Student: A phenylalanine in a loop stands out at this site on LptE, the LPS-assembly lipoprotein from Nevskiaceae. How does our 68-residue minibinder meet it?

The target is: MRIALTGLWLALLSGCGFQFAGSRPLPAVLDSIYVDVEVPYRVSEPPLETALRARLSQRGAEVATRADQAETQLRLWDLVERRETLSLGPDGKALEYRLVISVRYEVRRAGKLLLPADTLSVSRDYSFQPNRILAKEAEEAQLREFLQGEMAELLLLRLEVGLRETPPEPANVVPLVPVPAPAG

The starting binder is: DEIARFFERLFREYGDANFNQFRYRDRDGRRYYFYMNRLKNISGRPYLIALLYRLDDPRDRYAAYYRR

This is the structural model for those sequences.
Amino acid sequence: MRIALTGLWLALLSGCGFQFAGSRPLPAVLDSIYVDVEVPYRVSEPPLETALRARLSQRGAEVATRADQAETQLRLWDLVERRETLSLGPDGKALEYRLVISVRYEVRRAGKLLLPADTLSVSRDYSFQPNRILAKEAEEAQLREFLQGEMAELLLLRLEVGLRETPPEPANVVPLVPVPAPAG
Amino acid sequence: DEIARFFERLFREYGDANFNQFRYRDRDGRRYYFYMNRLKNISGRPYLIALLYRLDDPRDRYAAYYRR
Repeated sequence: MRIALTGLWLALLSGCGFQFAGSRPLPAVLDSIYVDVEVPYRVSEPPLETALRARLSQRGAEVATRADQAETQLRLWDLVERRETLSLGPDGKALEYRLVISVRYEVRRAGKLLLPADTLSVSRDYSFQPNRILAKEAEEAQLREFLQGEMAELLLLRLEVGLRETPPEPANVVPLVPVPAPAG
Repeated sequence: DEIARFFERLFREYGDANFNQFRYRDRDGRRYYFYMNRLKNISGRPYLIALLYRLDDPRDRYAAYYRR
């Protein structure tokens, strides 16, 4: 534990490239933002959109309810999922699956493209017992919601990094004095 | 600490991977799931990003990035 804590501290001091997410404020361009997740047949707000709004708000962004209330527009489209069979049982029925969810996204500000379109995919493997079809449907629904939450977190991380202006290379920090180890 | 060193090792070893998902088990047997991906910021600077969370408790999670 002490070595790991010291390593983290030294890594932050000596490495100018490594940072935990959330250690700094979001880029200012994200202070006011409109999120639009395009779906071809919209019955309700997708979990991805709900999670994005929540995470942006938790990080201090003002999430607009209408497009004309924010200059920064996060547009997502082609939210799709696929299920891949990974293994079969002795009777030829699938035992393991992979759920893959992908989305395309872009960021514009005042109509100008800030982040060109890119694709984010998340996936997770899962398995069922063959004789429990009802549990399969509930587990898939739960997994689908979970993956869209993960997608929202990864997307926020991509926005935080992608919209960060790269400062001039900082002056090298000479490793001066390691933090003393705690008594023990 | 251990998690920070784990991220640093992942970024060094898998920094050329475009997308990686795999499971990690620490010394105490705790299982984690993680994503790692490569992207560029608006200035074209390459970054690596990663998300790690515990399979038994997804609230036990870490996200990090590294400017290459």

Tutor: That is target Phe18, which lies against binder Phe7, Glu8 and Phe11. The binder's sheet pairs with this loop and covers the target helix bearing Leu154 and Val161. All structures and binding outcomes here are predictions from modeled complexes, not measurements.

Student: Does changing binder Tyr66 to Arg leave the target bound more firmly?

Tutor: Yes, far more firmly in the prediction, making this the incumbent, our best design so far. Both side chains rest against target Gly17 and Phe18. Elsewhere, binder Arg23 gains a salt bridge to target Asp125, while binder Arg67 loses a backbone hydrogen bond. The local contacts don't explain so large a gain.

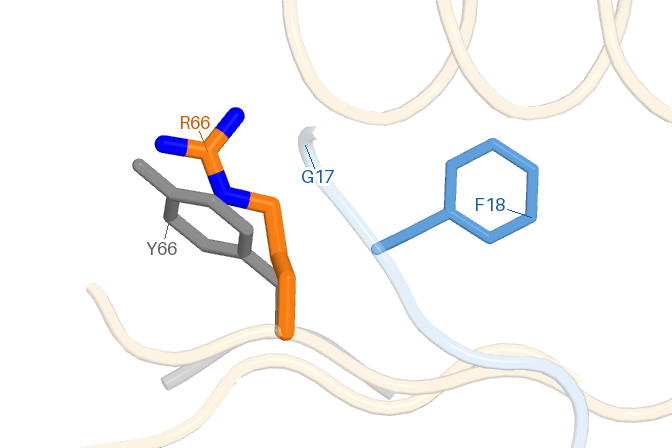
Binder Tyr66 to Arg beside target Gly17 and Phe18, with the old side chain gray, the new one orange and target residues blue. Here and below, any dashes link polar atoms that lie close in one sampled model; only those that persist from model to model count as bonds in the text.

Student: Do Phe11 to Tyr, Leu39 to Trp and Tyr53 to Lys together impair binding?

Tutor: Yes, predicted binding is severely impaired. The original residues touch target Phe18, Val161 and Phe146 respectively, all nonpolar. Added polarity or bulk may suit them poorly, but the variant has no reliable placement, and no single change can be blamed.

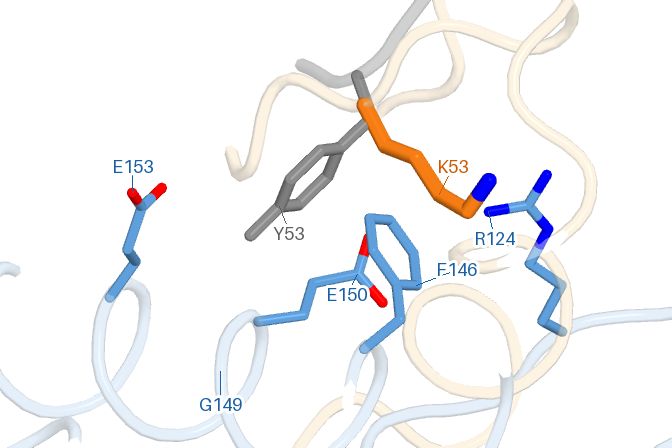
Binder Tyr53 to Lys, laid onto the earlier pose, near target Phe146, Glu150 and Glu153.

Student: What does Ile42 to Leu do to complex formation?

Tutor: It is predicted to be disfavored. Binder Ile42 nestles against target Leu114, Leu163 and Glu165. Leucine adds a backbone hydrogen bond to target Arg164 but loses Leu114, suggesting that shape matters in this loop.

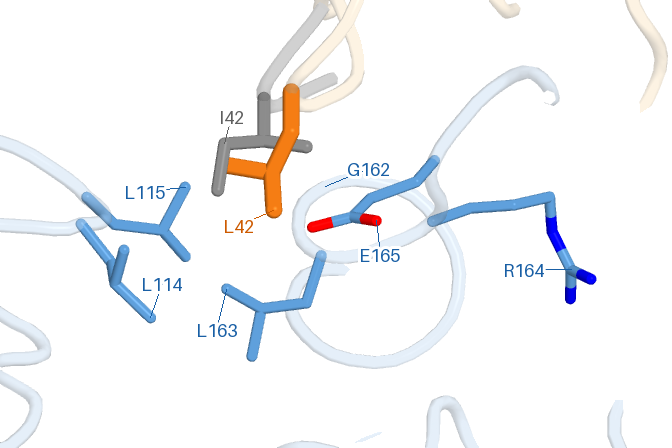
Binder Ile42 to Leu near target Leu114, Leu163 and Glu165.

Student: I'm curious whether Gln21 to His holds the target more firmly than the incumbent does.

Tutor: No, about as firmly in the model, so the incumbent stays. Glutamine hydrogen-bonds to the backbone and side chain of target Ser123, which histidine only grazes. Those bonds seem dispensable, or are offset by a new one from binder Tyr53 to target Glu150.

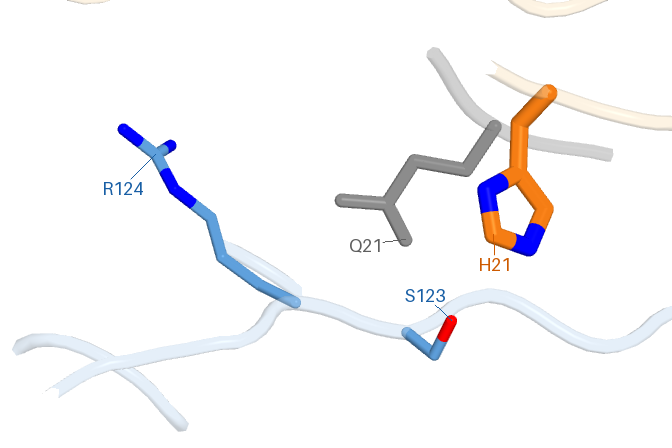
Binder Gln21 to His beside target Ser123 and Arg124.

Student: Does Ile42 to Thr impair binding?

Tutor: Yes, greatly, by prediction. Threonine keeps the backbone bond to target Gly162 and the contact with Leu163, but loses Leu114 and Glu165, and the binder shifts position. It branches like isoleucine, so it probably lacks the necessary nonpolar bulk.

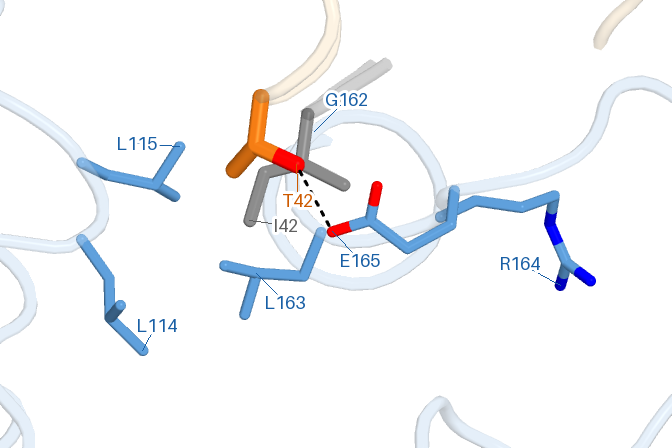
Binder Ile42 to Thr near target Leu114, Gly162, Leu163 and Glu165.

Student: How does Tyr53 to Val affect complex formation?

Tutor: It is predicted to be essentially unaffected, and the incumbent stands. Valine still meets target Glu150, but gives up tyrosine's contact with Phe146 and hydrogen bond to Glu153. The ring apparently contributes little.

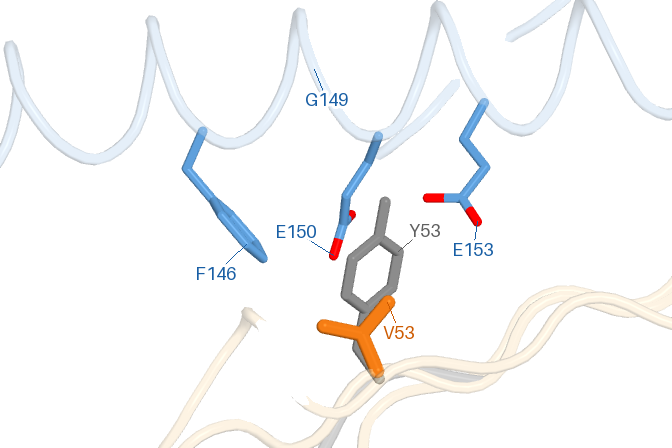
Binder Tyr53 to Val near target Phe146, Glu150 and Glu153.

Student: Is the target bound more firmly with Tyr47 to Gln?

Tutor: No, far less firmly, the model says. Tyrosine lies against target Val161, and with glutamine no dependable complex emerges. A flexible amide may be a poor cover for that valine, or may support the binder's own sheet less well.

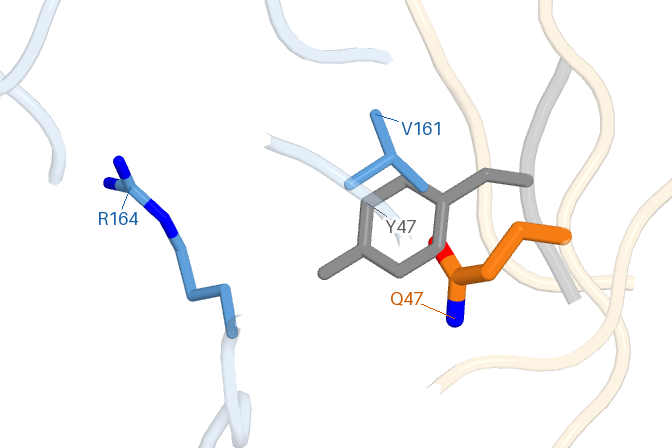
Binder Tyr47 to Gln near target Val161 and Arg164.

Student: Does Ala50 to Phe hurt binding?

Tutor: Yes, predicted binding is impaired. Alanine only brushes target Leu157. Phenylalanine reaches target Phe18, but binder Ile3 and Phe7 lose hold of target Phe20. The new ring may crowd the binder's helix away from the loop.

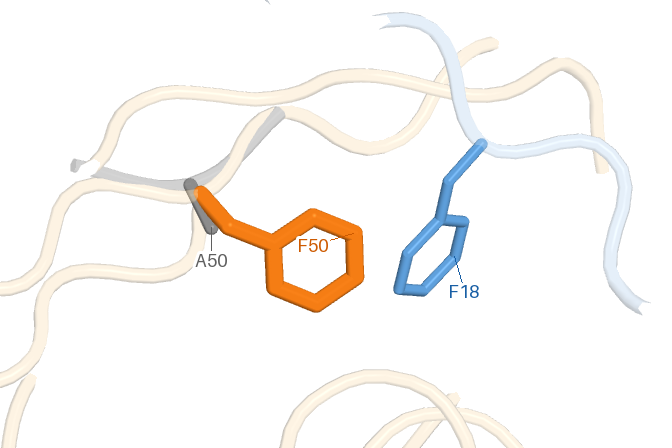
Binder Ala50 to Phe beside target Phe18.

Student: Predict how Tyr53 to Glu, Tyr65 to Trp and Arg66 to Glu together affect complex formation.

Tutor: It is predicted to be strongly disfavored, with no trustworthy arrangement of the chains. Binder Tyr65 normally hydrogen-bonds to target Gln19 and Arg164, and tryptophan lacks its hydroxyl. Glu53 would face acidic target Glu150 and Glu153, while Glu66 reverses the charge beside target Phe18. Any of these could contribute.

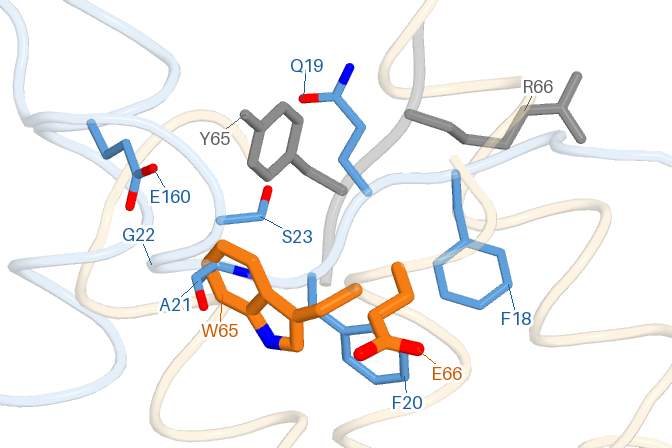
Binder Tyr65 to Trp and Arg66 to Glu, laid onto the earlier pose, near target Phe18, Gln19 and Glu160.

Student: Does Tyr33 to Glu give a firmer hold than the incumbent's?

Tutor: No, the computed hold is about the same, so we keep tyrosine. It leans on target Arg124 and hydrogen-bonds to the backbone of Asp125. Glutamate instead forms a salt bridge with Arg124, while binder Arg23 loses its bridge to Asp125, plausibly an even trade.

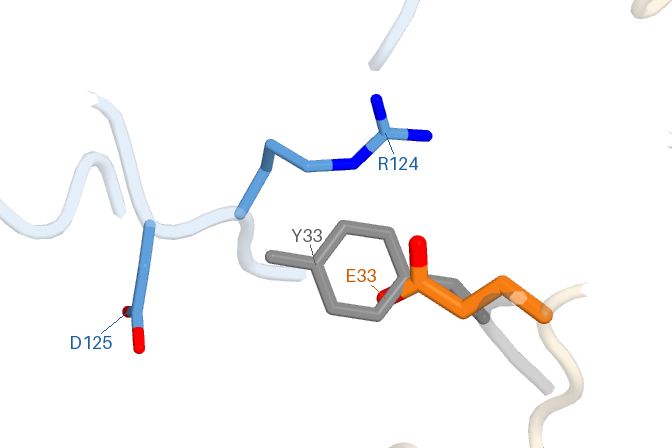
Binder Tyr33 to Glu beside target Arg124 and Asp125.

Student: Does Phe7 to Met impair binding?

Tutor: No, it improves predicted binding and gives a new incumbent. Phenylalanine touches target Phe18 and Phe20, while methionine here touches only Phe18. Binder Arg61 also no longer sits close to like-charged target Arg55. A flexible nonpolar chain may fit more comfortably, though the contacts don't settle it.

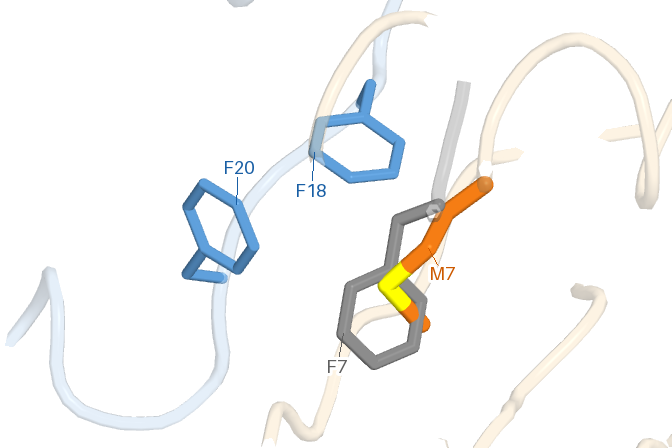
Binder Phe7 to Met beside target Phe18 and Phe20.

Student: What about complex formation with Gln21 to His, Tyr33 to Arg and Ile42 to Leu combined?

Tutor: It is predicted to be heavily disfavored. His21 loses the hydrogen bond to target Ser123, and Leu42 again loses target Leu114. Position 33, only lightly engaged in this incumbent, now puts a positive charge against target Arg124. Repulsion may compound leucine's earlier cost, but this step cannot separate them.

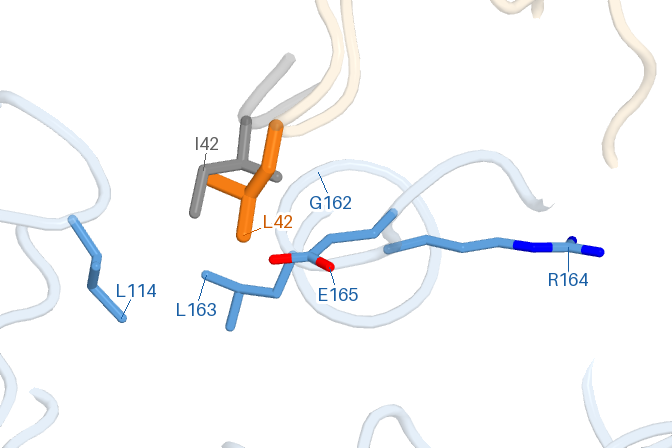
Binder Ile42 to Leu near target Leu114, Leu163 and Glu165.

Student: I wonder whether Asn20 to Asp, Arg45 to Glu and Tyr53 to Val together bind the target more firmly.

Tutor: Yes, more firmly as modeled, and all three enter the incumbent. Position 20 makes no lasting target contact either way. Glu45 hydrogen-bonds to target Thr166, where arginine had no stable partner. Val53 gives up a hydrogen bond to target Arg124, while binder Tyr33 gains bonds to target Ser123. Valine alone was neutral earlier, but the credit here stays with the group.

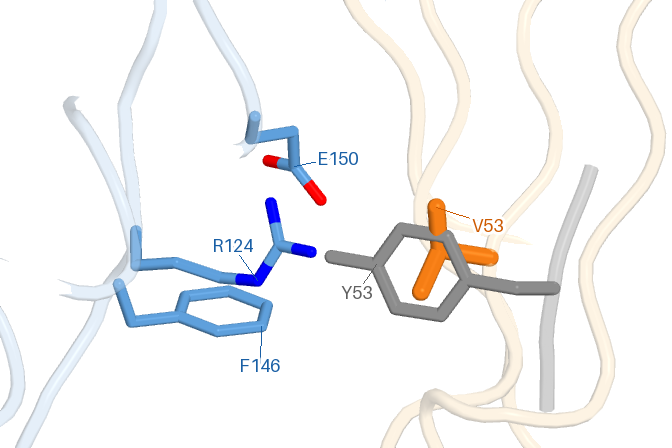
Binder Tyr53 to Val near target Arg124, Phe146 and Glu150.

Student: Does Glu45 to Met weaken binding?

Tutor: Yes, predicted binding falls sharply. Methionine touches target Thr166 but loses glutamate's hydrogen bond to it. That suggests the bond, or the negative charge, matters here.

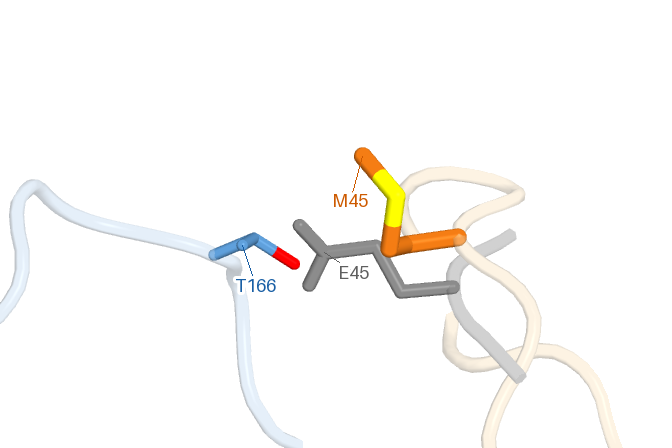
Binder Glu45 to Met beside target Thr166.

Student: What do Asn37 to Gln, Ile42 to Arg and Ile49 to Val together do to complex formation?

Tutor: It is predicted to be much less favorable. Gln37 keeps the hydrogen bond to target Arg158 and adds one to the backbone of Ser121. Arg42 gains a salt bridge to target Glu165, while the shorter Val49 loses contact with Arg158. The new polar contacts may not repay poorer nonpolar packing, though no change is isolated.

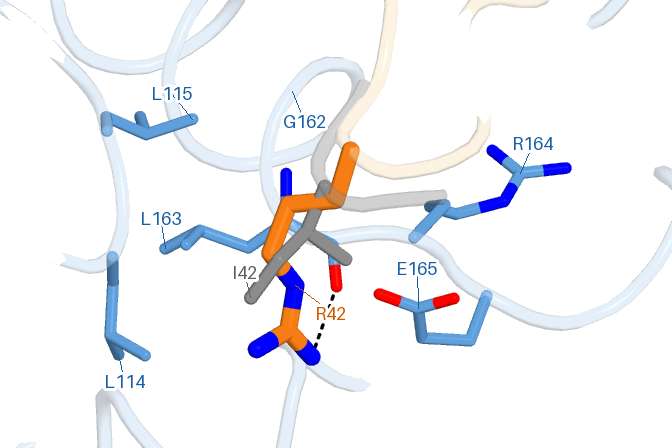
Binder Ile42 to Arg near target Leu114, Leu163 and Glu165.

Student: Does Asn41 to Ser hold the target more firmly than the incumbent does?

Tutor: No, less firmly in the prediction. Both sit against target Gly162, but only asparagine hydrogen-bonds to the backbone of Arg164. Serine is probably too short, and new bonds from binder Tyr47 and Arg66 don't appear to compensate.

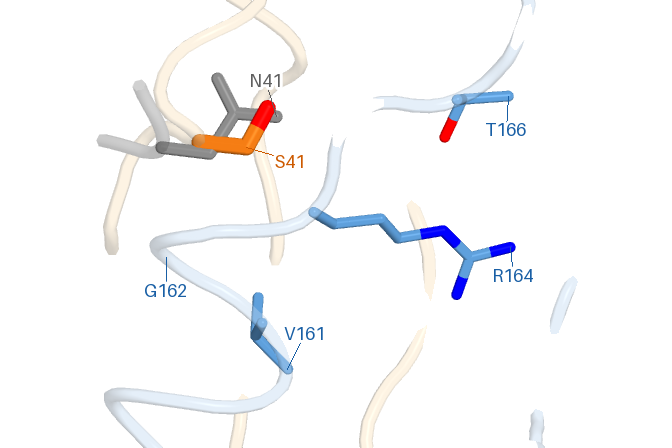
Binder Asn41 to Ser near target Gly162 and Arg164.

Student: Does Leu39 to Val impair binding?

Tutor: Yes, predicted binding is impaired. Both meet target Arg158 and Val161, although the smaller valine may fill the space less well. Elsewhere, binder Tyr35 stops packing against target Glu150, and binder Leu55 against target Arg124.

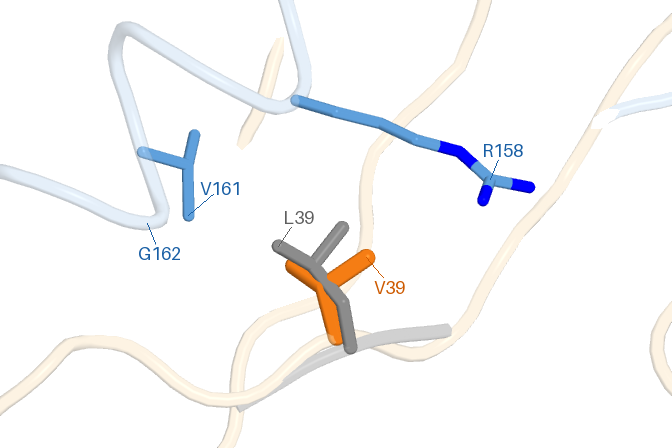
Binder Leu39 to Val beside target Arg158 and Val161.

Student: Which design is best overall?

Tutor: The one carrying Phe7 to Met, Asn20 to Asp, Arg45 to Glu, Tyr53 to Val and Tyr66 to Arg. It is predicted to bind far better than the start, with a confidently modeled interface.

Its sequence is: DEIARFMERLFREYGDANFDQFRYRDRDGRRYYFYMNRLKNISGEPYLIALLVRLDDPRDRYAAYRRR

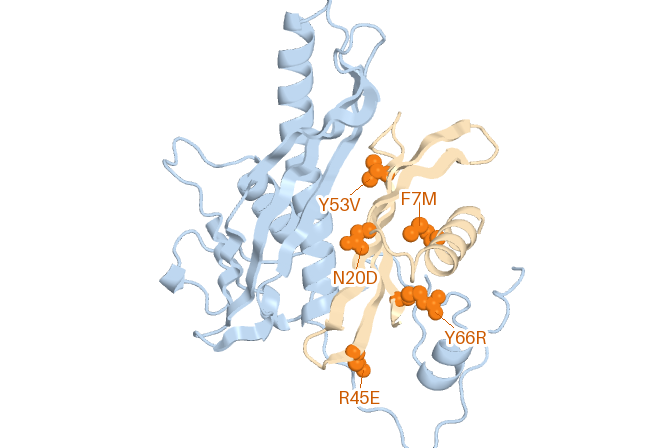
The final complex, with the target pale blue, the binder pale orange and side chains that differ from the start as orange spheres.

Student: So what does this target want from a binder?

Tutor: The predictions favor nonpolar cover for target Phe18 and Phe20 from binder Met7, Phe11, Tyr62 and Ala64, with Arg66 alongside and backbone pairing through Ala63 and Tyr65. On the target helix around Val161, they favor substantial nonpolar or aromatic side chains: binder Leu39, Tyr47 and Ile49. At the helix's end, they prefer isoleucine at binder position 42 against target Leu163, with Asn41 bonding to the backbone of target Arg164 and Glu45 to target Thr166.

Binder positions 21, 33 and 53 each tolerate a substitution, though arginine facing target Arg124 looks risky. The predictions argue against a bulky ring at 50, shorter side chains at 39 and 41, glutamine at 47, methionine at 45, and trading Ile42 even for leucine.